A Study Guide to Binding a RelE/ParE-Family Toxin

The surface this binder covers is a face of helix, strand and loop, where aromatic and charged side chains sit close together. It belongs to a type II toxin-antitoxin system RelE/ParE family toxin from Spiribacter, and the binder is an antibody Fv with a heavy and a light chain. Everything below, structures and outcomes alike, is computed by a structural model: the effects are likely, but no experiment has verified them.

Target sequence: MVDIVPWRNAEADLLAIARYTDSAWGEAQRIRYLQQIETTASELARGEGIYRQRDDLYPGVRVRMAGHHYVFCLPQHSGPALILAILHERMDLIAKLNERLD

Starting design, heavy then light chain: VH: EVQLVESGPALVKPTQTLTLTCSFSGFSLSAGGMEMSWIRQPPGKALEWLALIFDYGDETYITYSSSLKTRLTISKDTSKSQVVLTMTNMDPVDTATYYCARIQSSPDDHLRYLDLWGRGTLVTVSS VL: QPVLTQPPSASGTPGQRVTISCSGSSSNIGSHHVSWYQQVPGTAPKLLIYGNNKRPSGVPDRFSGSKSATSASLAISGLQSEDEADYYCAAEDSSLGDPWVFGGGTKLTVL

Predicted complex (target, then binder):
């Protein structure tokens, strides 16, 4: 089983999602939504399911949508996979991701 | 209760700029899960999506129709519960009923839908 | 030049069942959920079906929706004179960058 770890601001992304989903749909939906994101991130780390590889963003970056958010995962040869960002689908994804890789 | 009301000029001359205001009540965009949109309908023709605006975190996000984006500006005034659409260089082909609508979303299955529509406002573009 | 294709008209008599089709592609209906809107002449559109087959509160259960592959269908059973309206399908489209595309509309006449 491949471990995952948030990179830089990905933890802040999760906090923002928790606030957004709680405000929009309430606590029960927030919990399920965050579990869906965790499941998506774990599957991306293992290379399971349907996903896009975005070598144009960074070599080896895997991307898949969970609900209304894209999860960006960078698997590593050794060590845990990095969760680079979890971004709302309507954001400028390239601009936001480049801010993280600066 | 929950309402959307469009306002603006009924008549605009070619080349002029159109400004439309959507006043909404009974809900807050800051609660999340909702977006505001403009859609138009030329007389006797199909609906055409124009723009949307929503809040996420402390930021405001906007998307424009790919074919009209150079002519459109959407903004909001949270204190007045209003969304404003500006469309430049109006032409007679832009004659249409302009609707303000709310996009509602669900956490399940990537669902979005236009659950609330204003009555619309007819804008005629003629010389 | 609507992205989604609907028949321009449909008709039925009171009590009958009518279906209205909506044809798209893999970038819209094939990848995204479909919603349907009813527009009574002279009025604004009203949400009728969302999530392919879900009815919002206040919509009678004689309205139903379905989706298969890149096509969607709206069915109206027990047709009534008040169902005479224009019906539009809508979906997101991944290939255009536009979050909303509409069908050309179907004018339903109740004979």
């Amino acid at each position: 089983m491949v471990d995952i770890v948030p990179w830089r601001n990905a933890e802040a992304d999760l906090l923002a999602i928790a606030r957004y989903t709680d405000s929009a749909w309430g606590e029960a939906q927030r919990i399920r939504y965050l579990q869906q994101i965790e499941t998506t991130a774990s599957e991306l780390a293992r290379g399971e399911g349907i996903y896009r590889q975005r070598d144009d963003l960074y070599p080896g970056v895997r991307v898949r949508m969970a609900g209304h958010h894209y999860v960006f995962c960078l698997p590593q040869h050794s060590g845990p996979a990095l969760i680079l960002a979890i971004l709302h689908e309507r954001m400028d994804l390239i601009a936001k991701l480049n801010e993280r890789l600066d | 209760e929950v309402q959307l009301v469009e306002s603006g000029p009924a008549l605009v001359k070619p080349t002029q700029t159109l400004t439309l205001t959507c006043s909404f009540s009974g809900f807050s965009l800051s609660a999340g899960g909702m977006e505001m949109s403009w859609i138009r309908q030329p007389p006797g023709k199909a609906l055409e999506w124009l723009a949307l605006i929503f809040d996420y975190g402390d930021e405001t996000y906007i998307t424009y129709s790919s074919s009209l984006k150079t002519r459109l500006t959407i903004s909001k005034d949270t204190s007045k519960s209003q969304v404003v659409l500006t469309m430049t260089n109006m032409d007679p082909v832009d004659t249409a009923t302009y609707y303000c609508a709310r996009i509602q979303s669900s956490p399940d299955d990537h669902l979005r839908y236009l659950d609330l529509w204003g009555r619309g406002t007819l804008v005629t573009v003629s010389s | 030049q609507p992205v989604l294709t609907q028949p321009p008209s449909a008709s039925g008599t009171p009590g009958q069942r009518v279906t209205i089709s909506c044809s798209g592609s893999s970038s819209n209906i094939g990848s995204h959920h479909v919603s349907w809107y009813q527009q009574v002449p002279g009025t604004a559109p009203k949400l009728l079906i969302y999530g392919n087959n879900k009815r919002p509160s206040g919509v009678p259960d004689r309205f139903s929706g379905s989706k298969s592959a890149t096509s969607a269908s709206l069915a109206i059973s027990g047709l009534q004179s008040e169902d005479e309206a224009d019906y539009y399908c809508a979906a997101e489209d991944s290939s255009l960058g536009d979050p909303w595309v509409f069908g050309g509309g179907t004018k339903l006449t109740v004979l």

Residues are numbered sequentially along each chain. In the starting design, heavy CDR-H1 lies near target Y20, S23 and A24. CDR-H2 covers H69, H88, R90, M91 and K96, and CDR-H3 runs from W25 and Q29 across to M65, H68 and E89. The light chain sits at the edge, near E89 and R90. Each candidate below is compared with the best design so far, called the reference.

1. Would the heavy A31V/Y56Q/P107G candidate be preferred over the reference for engaging the target? No, the reference is predicted to bind better, and it stays. In the reference, the backbone of A31 (CDR-H1) H-bonds target S23 and A24, Y56 (CDR-H2) packs on Y20, H69, H88 and M91 and H-bonds H69, and P107 (CDR-H3) packs on W25 and Q29. The model finds no firm placement for the variant, so its new contacts can't be read. Losing the Y56 ring may matter, since glutamine offers no aromatic surface, but the three swaps can't be separated.

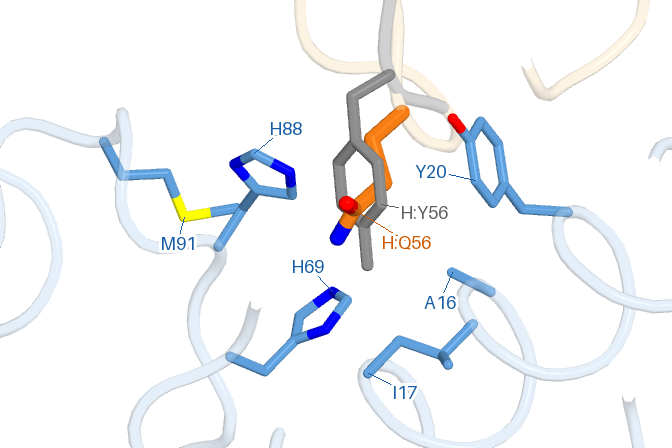
Heavy Y56Q, with the old side chain in gray, the new one in orange and target residues, including Y20, H69, H88 and M91, in blue. Only one of the repeated predictions is pictured each time, with dashes for its possible hydrogen bonds; a bond that most other predictions lack is treated as absent in the text.

2. Is the heavy G32Y/P107E/D108Q candidate expected to keep, gain or lose binding to the target? It is predicted to lose binding, so the reference holds. G32 (CDR-H1) only grazes target Y20 and A24, D108 (CDR-H3) just reaches Q29, and P107 packs on W25 and Q29. The variant's pose is too uncertain to show what replaces these contacts. One plausible reason is bulk: tyrosine is far larger than the glycine it replaces.

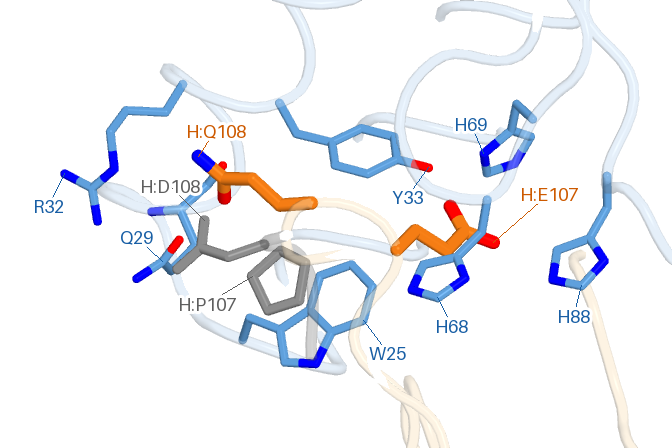
Heavy P107E and D108Q, laid onto the earlier design's pose, near target W25, Q29, R32 and Y33.

3. What happens to binding if we go with light E92R? It is predicted to get weaker, and the swap is dropped. E92 (CDR-L3) sits close to target E89, which has the same negative charge. Arginine could in principle pair with E89 instead, yet the modelled placement is unreliable and the contacts don't explain the result.

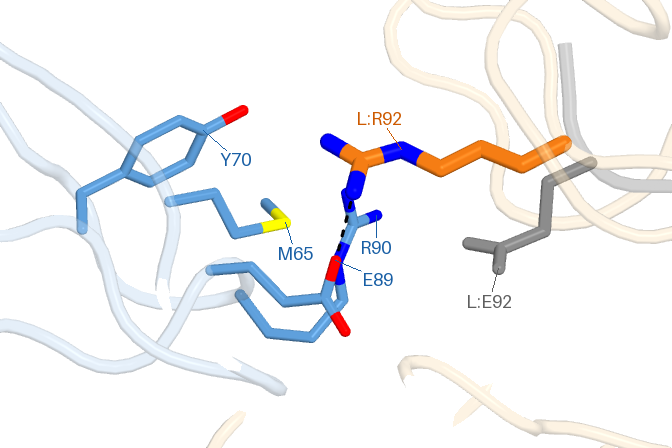
Light E92R near target M65, Y70, E89 and R90.

4. Is the heavy E35V/F54L/Y61V candidate an improvement over the reference for binding the target? No, it's a predicted step backward, and the reference is kept. E35 (CDR-H1) forms a salt bridge with target R90, F54 (CDR-H2) packs on H88 and R90, and Y61 (CDR-H2) packs on M91. The variant has no dependable pose. Valine carries no charge, so it can't replace the salt bridge, which may be part of the cost; the other two swaps could contribute too.

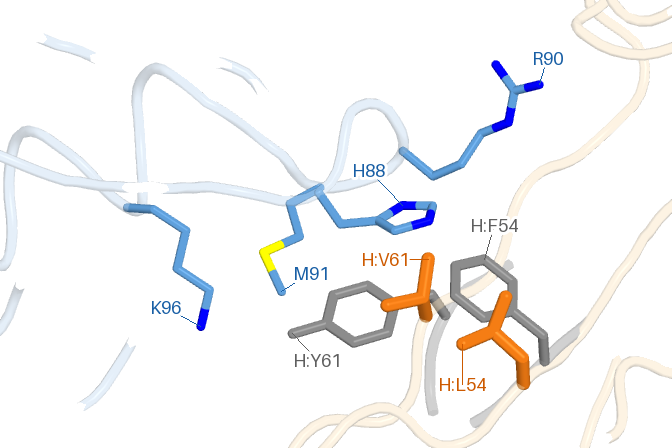
Heavy Y61V and F54L near target H88, R90, M91 and K96.

5. Would the heavy G32V/L52Q/S106W candidate be chosen over the reference? No, the reference is predicted to bind better, and it remains in place. G32 lightly touches target Y20 and A24, L52 (CDR-H2) packs on R90, and the backbone of S106 (CDR-H3) H-bonds H68. No trustworthy placement emerges for the new side chains. Tryptophan is much bulkier than serine and may crowd this spot, though the swaps came as a set.

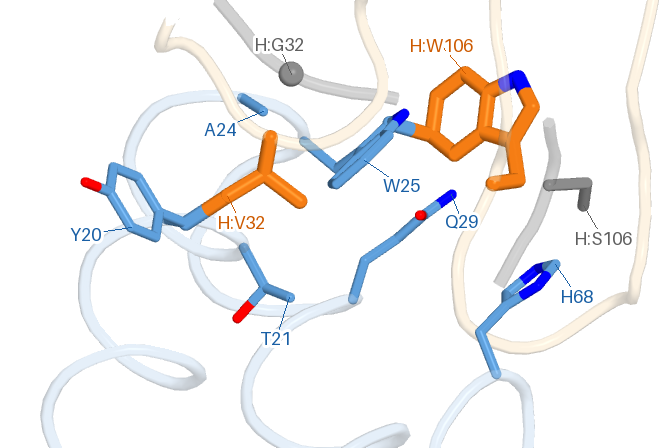
Heavy G32V and S106W near target Y20, A24, W25, Q29 and H68.

6. Should we expect heavy A31S/G33N with light P99F to keep, gain or lose binding? The prediction is a loss, and none of the swaps is adopted. The backbones of A31 and G33 (CDR-H1) H-bond the target, A31 to S23 and A24, G33 to Y20. Light P99 (CDR-L3) merely brushes R90. With the variant's pose unresolved, the fate of these bonds is unknown; the added bulk at G33 may be unwelcome, but that is only a guess.

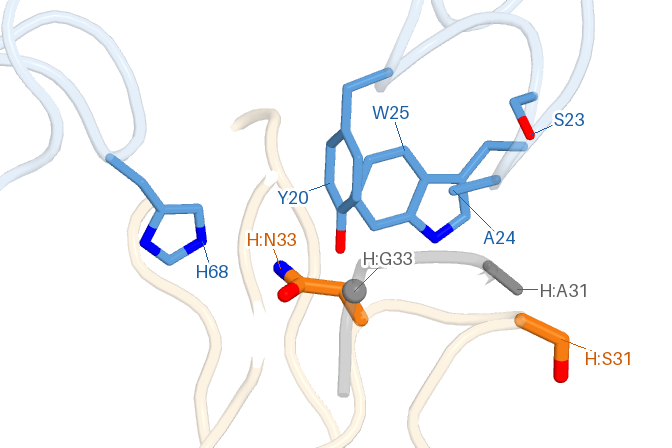
Heavy G33N and A31S near target Y20, S23, A24, W25 and H68.

7. What happens to binding if heavy Y61Q goes in alone? Nothing much: it is predicted to be roughly unchanged, and the reference keeps Y61. The tyrosine packs on target M91, while Q61 makes only slight contact with R90 and M91. This suggests that the Y61 packing adds little by itself.

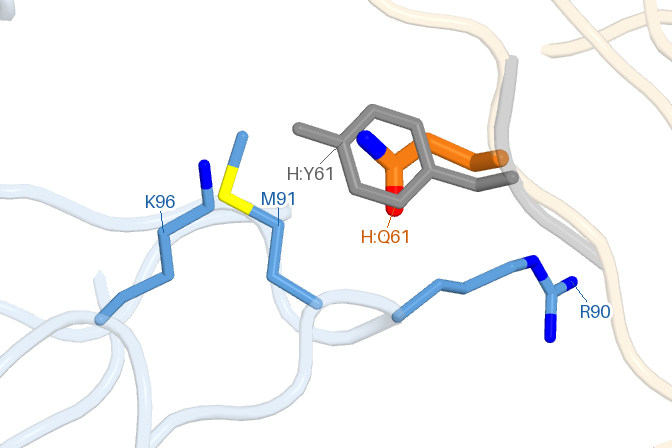
Heavy Y61Q near target R90, M91 and K96.

8. Is heavy D108R/L111I/R112Y an improvement over the reference? Yes, a predicted improvement, and all three CDR-H3 swaps carry forward. D108 had grazed target Q29. R108 H-bonds Q29, packs on R32 and Y33, and gains a backbone H-bond to Q36, despite lying near the like charge of R32. R112 had paired with E89 but also sat near R90, another positive charge; Y112 still packs on H68, E89 and R90, and H-bonds H68 and E89. I111 touches H68 as slightly as L111 did, and the backbone of D109 gains an H-bond to H68. The wider contact of R108 may help, but credit belongs to the set.

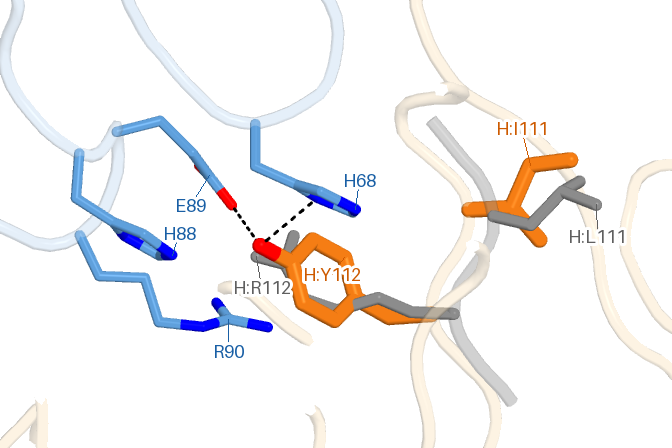
Heavy R112Y and L111I near target H68, H88, E89 and R90.

9. Would the heavy H110V candidate be preferred over the new reference? No, the reference is predicted to bind far better, so H110 stays. H110 (CDR-H3) packs on target M65 and E89; V110 keeps only M65. Backbone H-bonds from A31 to S23 and from R108 to Q36 also disappear. A likely factor is that valine is nonpolar and has nothing to offer the charged E89.

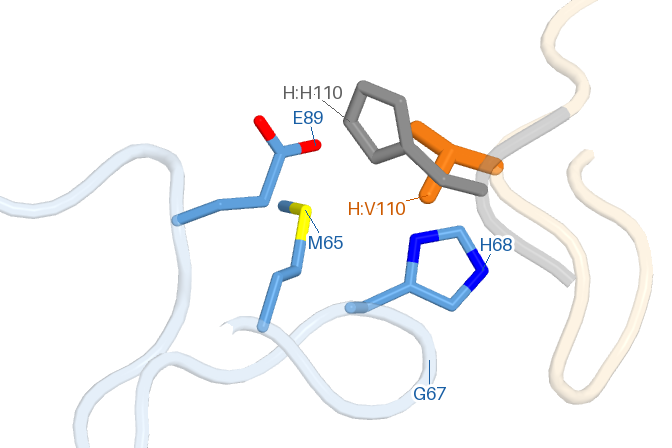
Heavy H110V near target M65, G67, H68 and E89.

10. And heavy H110S: does it keep, gain or lose binding? It is predicted to gain, and S110 joins the reference. The histidine's packing on target M65 and E89 gives way to an H-bond from S110 to E89. In CDR-H1, the backbone of G32 now H-bonds S23, while A31 loses its backbone bonds to S23 and A24. A small polar side chain seems to suit E89 here.

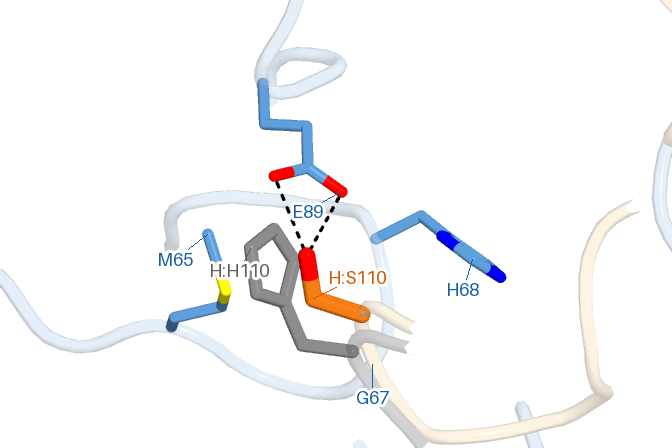
Heavy H110S near target M65, G67, H68 and E89.

11. What happens to binding if we go with heavy G32D/Y112W? It is predicted to become much weaker, and the reference stands. The backbone of G32 H-bonds target S23, and Y112 packs on H68, E89 and R90 while H-bonding H68 and E89. The variant can't be placed with confidence. Tryptophan is larger than tyrosine and lacks its hydroxyl, which may hurt, but G32D could equally be responsible.

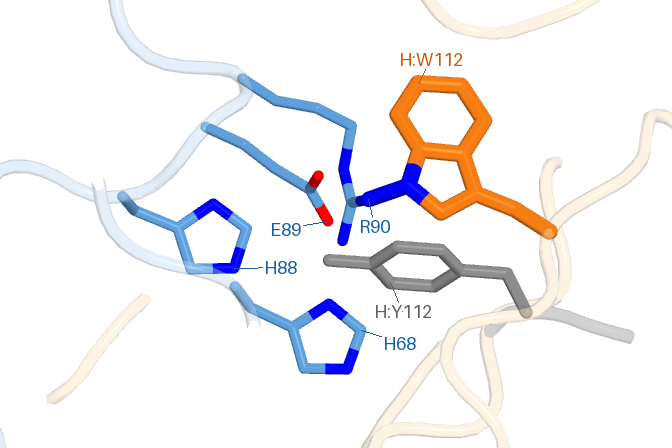
Heavy Y112W near target H68, H88, E89 and R90.

12. Is heavy S110N an improvement over the reference? No, it's a predicted step backward, and S110 is retained. The serine's H-bond to target E89 is gone, and N110 packs on M65 instead. A31 regains its backbone bond to A24, while G32 loses its own to S23. Asparagine is polar too, so polarity alone doesn't seem to be enough; losing the E89 contact is the likelier reason.

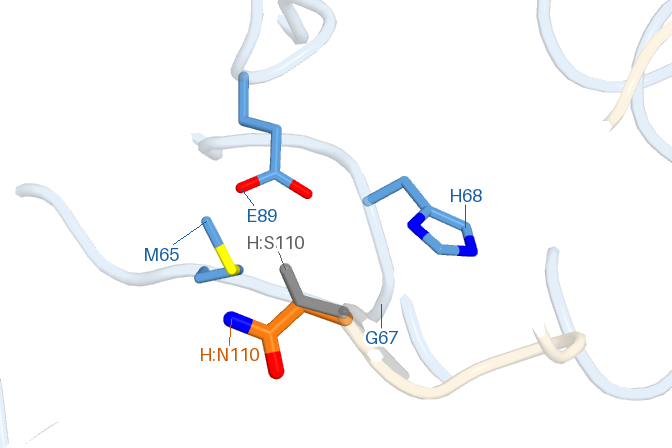
Heavy S110N near target M65, G67, H68 and E89.

13. Would heavy S106T/D109E be preferred over the reference? Yes, it is predicted to bind better, and both swaps carry forward. Yet the contacts at these CDR-H3 positions look the same: before and after, both residues H-bond target H68 through their backbones. The listed contacts therefore don't explain the gain, nor show which swap brings it.

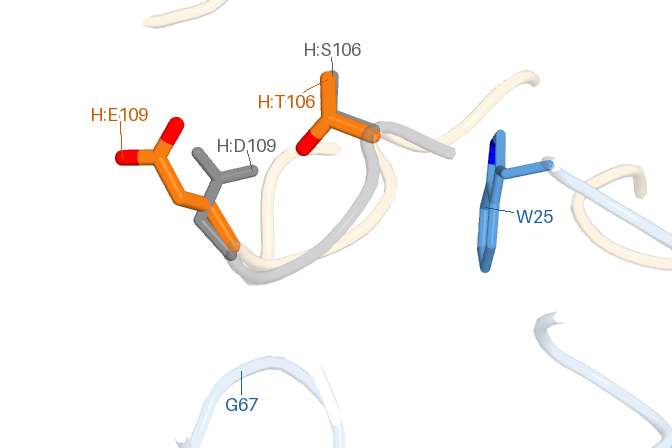
Heavy S106T and D109E near target W25 and G67.

14. Is the heavy F54I candidate likely to keep, gain or lose binding? It is predicted to lose a great deal, and F54 stays. The phenylalanine packs on target H88 and R90; I54 holds no steady contact. The pose shifts as well, costing E35 its salt bridge with R90 and G33 its backbone H-bond to Y20. The flat aromatic ring probably suits this spot better than a branched aliphatic chain.

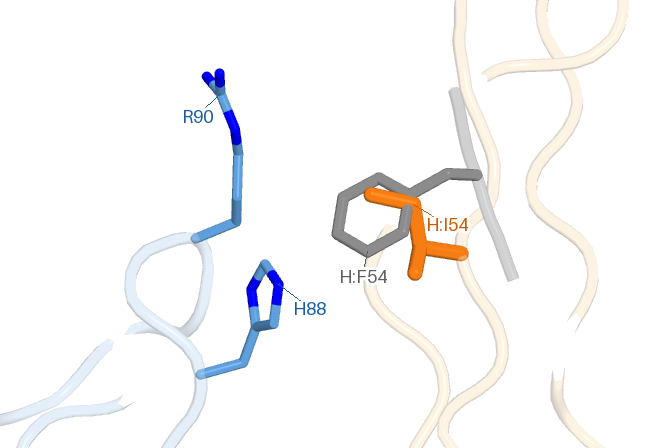
Heavy F54I near target H88 and R90.

15. What happens to binding with heavy G32P/R108E/S110G? It is predicted to weaken greatly, and all three swaps are rejected. P32 packs on target S23, where G32 had only skimmed Y20 and A24. E108 forms a salt bridge with R32 and keeps the backbone bond to Q36, but the H-bond to Q29 and the packing on Y33 are lost. G110 has no side chain to H-bond E89, a probable cost, and E109 loses its backbone bond to H68. The blame can't be divided.

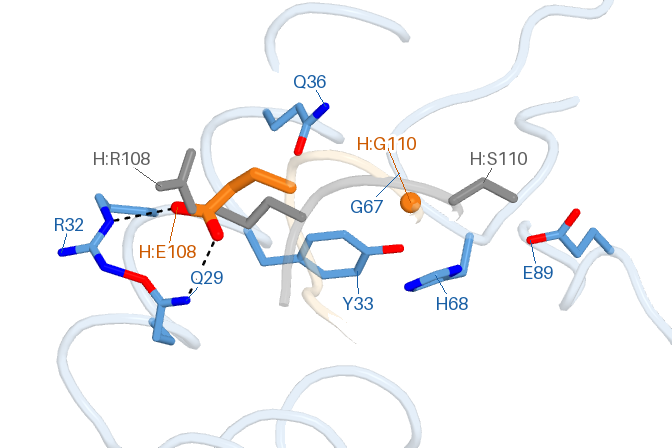
Heavy R108E and S110G near target Q29, R32, Y33, Q36 and E89.

16. Is light E92R, now in the improved reference, a step up? No, it's a large predicted step backward, and E92 remains. R92 does form a salt bridge with target E89, but it also lies near the like charge of R90, and heavy G33 loses its backbone H-bond to Y20. Repulsion from R90 may offset the new pairing, though the contacts only partly account for so large a drop.

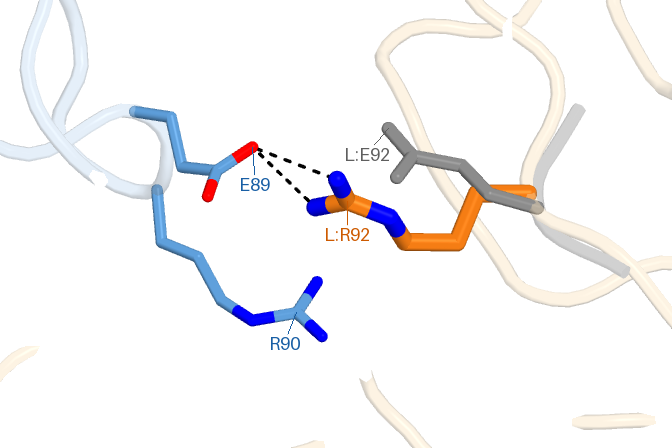
Light E92R near target E89 and R90.

The overall best is therefore the reference after candidate 13, predicted to bind far better than the starting design. It carries heavy S106T, D108R, D109E, H110S, L111I and R112Y, all in CDR-H3.

Final design, heavy then light chain: VH: EVQLVESGPALVKPTQTLTLTCSFSGFSLSAGGMEMSWIRQPPGKALEWLALIFDYGDETYITYSSSLKTRLTISKDTSKSQVVLTMTNMDPVDTATYYCARIQSTPRESIYYLDLWGRGTLVTVSS VL: QPVLTQPPSASGTPGQRVTISCSGSSSNIGSHHVSWYQQVPGTAPKLLIYGNNKRPSGVPDRFSGSKSATSASLAISGLQSEDEADYYCAAEDSSLGDPWVFGGGTKLTVL

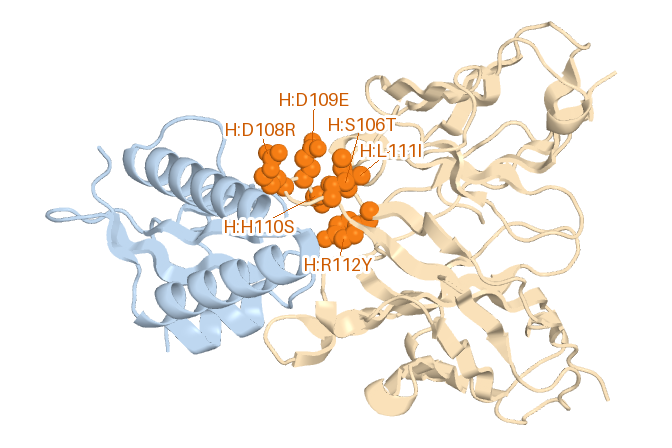
The whole final complex, with the target in pale blue, the binder in pale orange and the side chains that differ from the start as orange spheres.

What does this target want from a binder? The clearest lessons come from swaps made alone. At heavy 54, the predictions favor phenylalanine against H88 and R90, and isoleucine is costly. At heavy 110 they favor serine, whose H-bond reaches E89; histidine, valine and asparagine all fare worse. Light 92 is best left as glutamate, since arginine loses both times. Heavy 61 is forgiving, at least of glutamine.

Other lessons are less certain because the swaps came together. Arginine at heavy 108, reaching Q29, R32 and Y33, and tyrosine at heavy 112, against H68, E89 and R90, both belong to a favored set; glutamate at 108 and tryptophan at 112 appear only in losing ones. Every set that replaces glycine at heavy 32 loses, so it is prudent to keep it, along with A31 and G33, whose backbones bond the helix. Y56 against the histidines, E35 against R90 and P107 against W25 also look worth keeping. E59, paired with K96, is never tested. Above all, the predictions caution against giving up the contact with E89, and against assuming that a new salt bridge will pay for what it disturbs.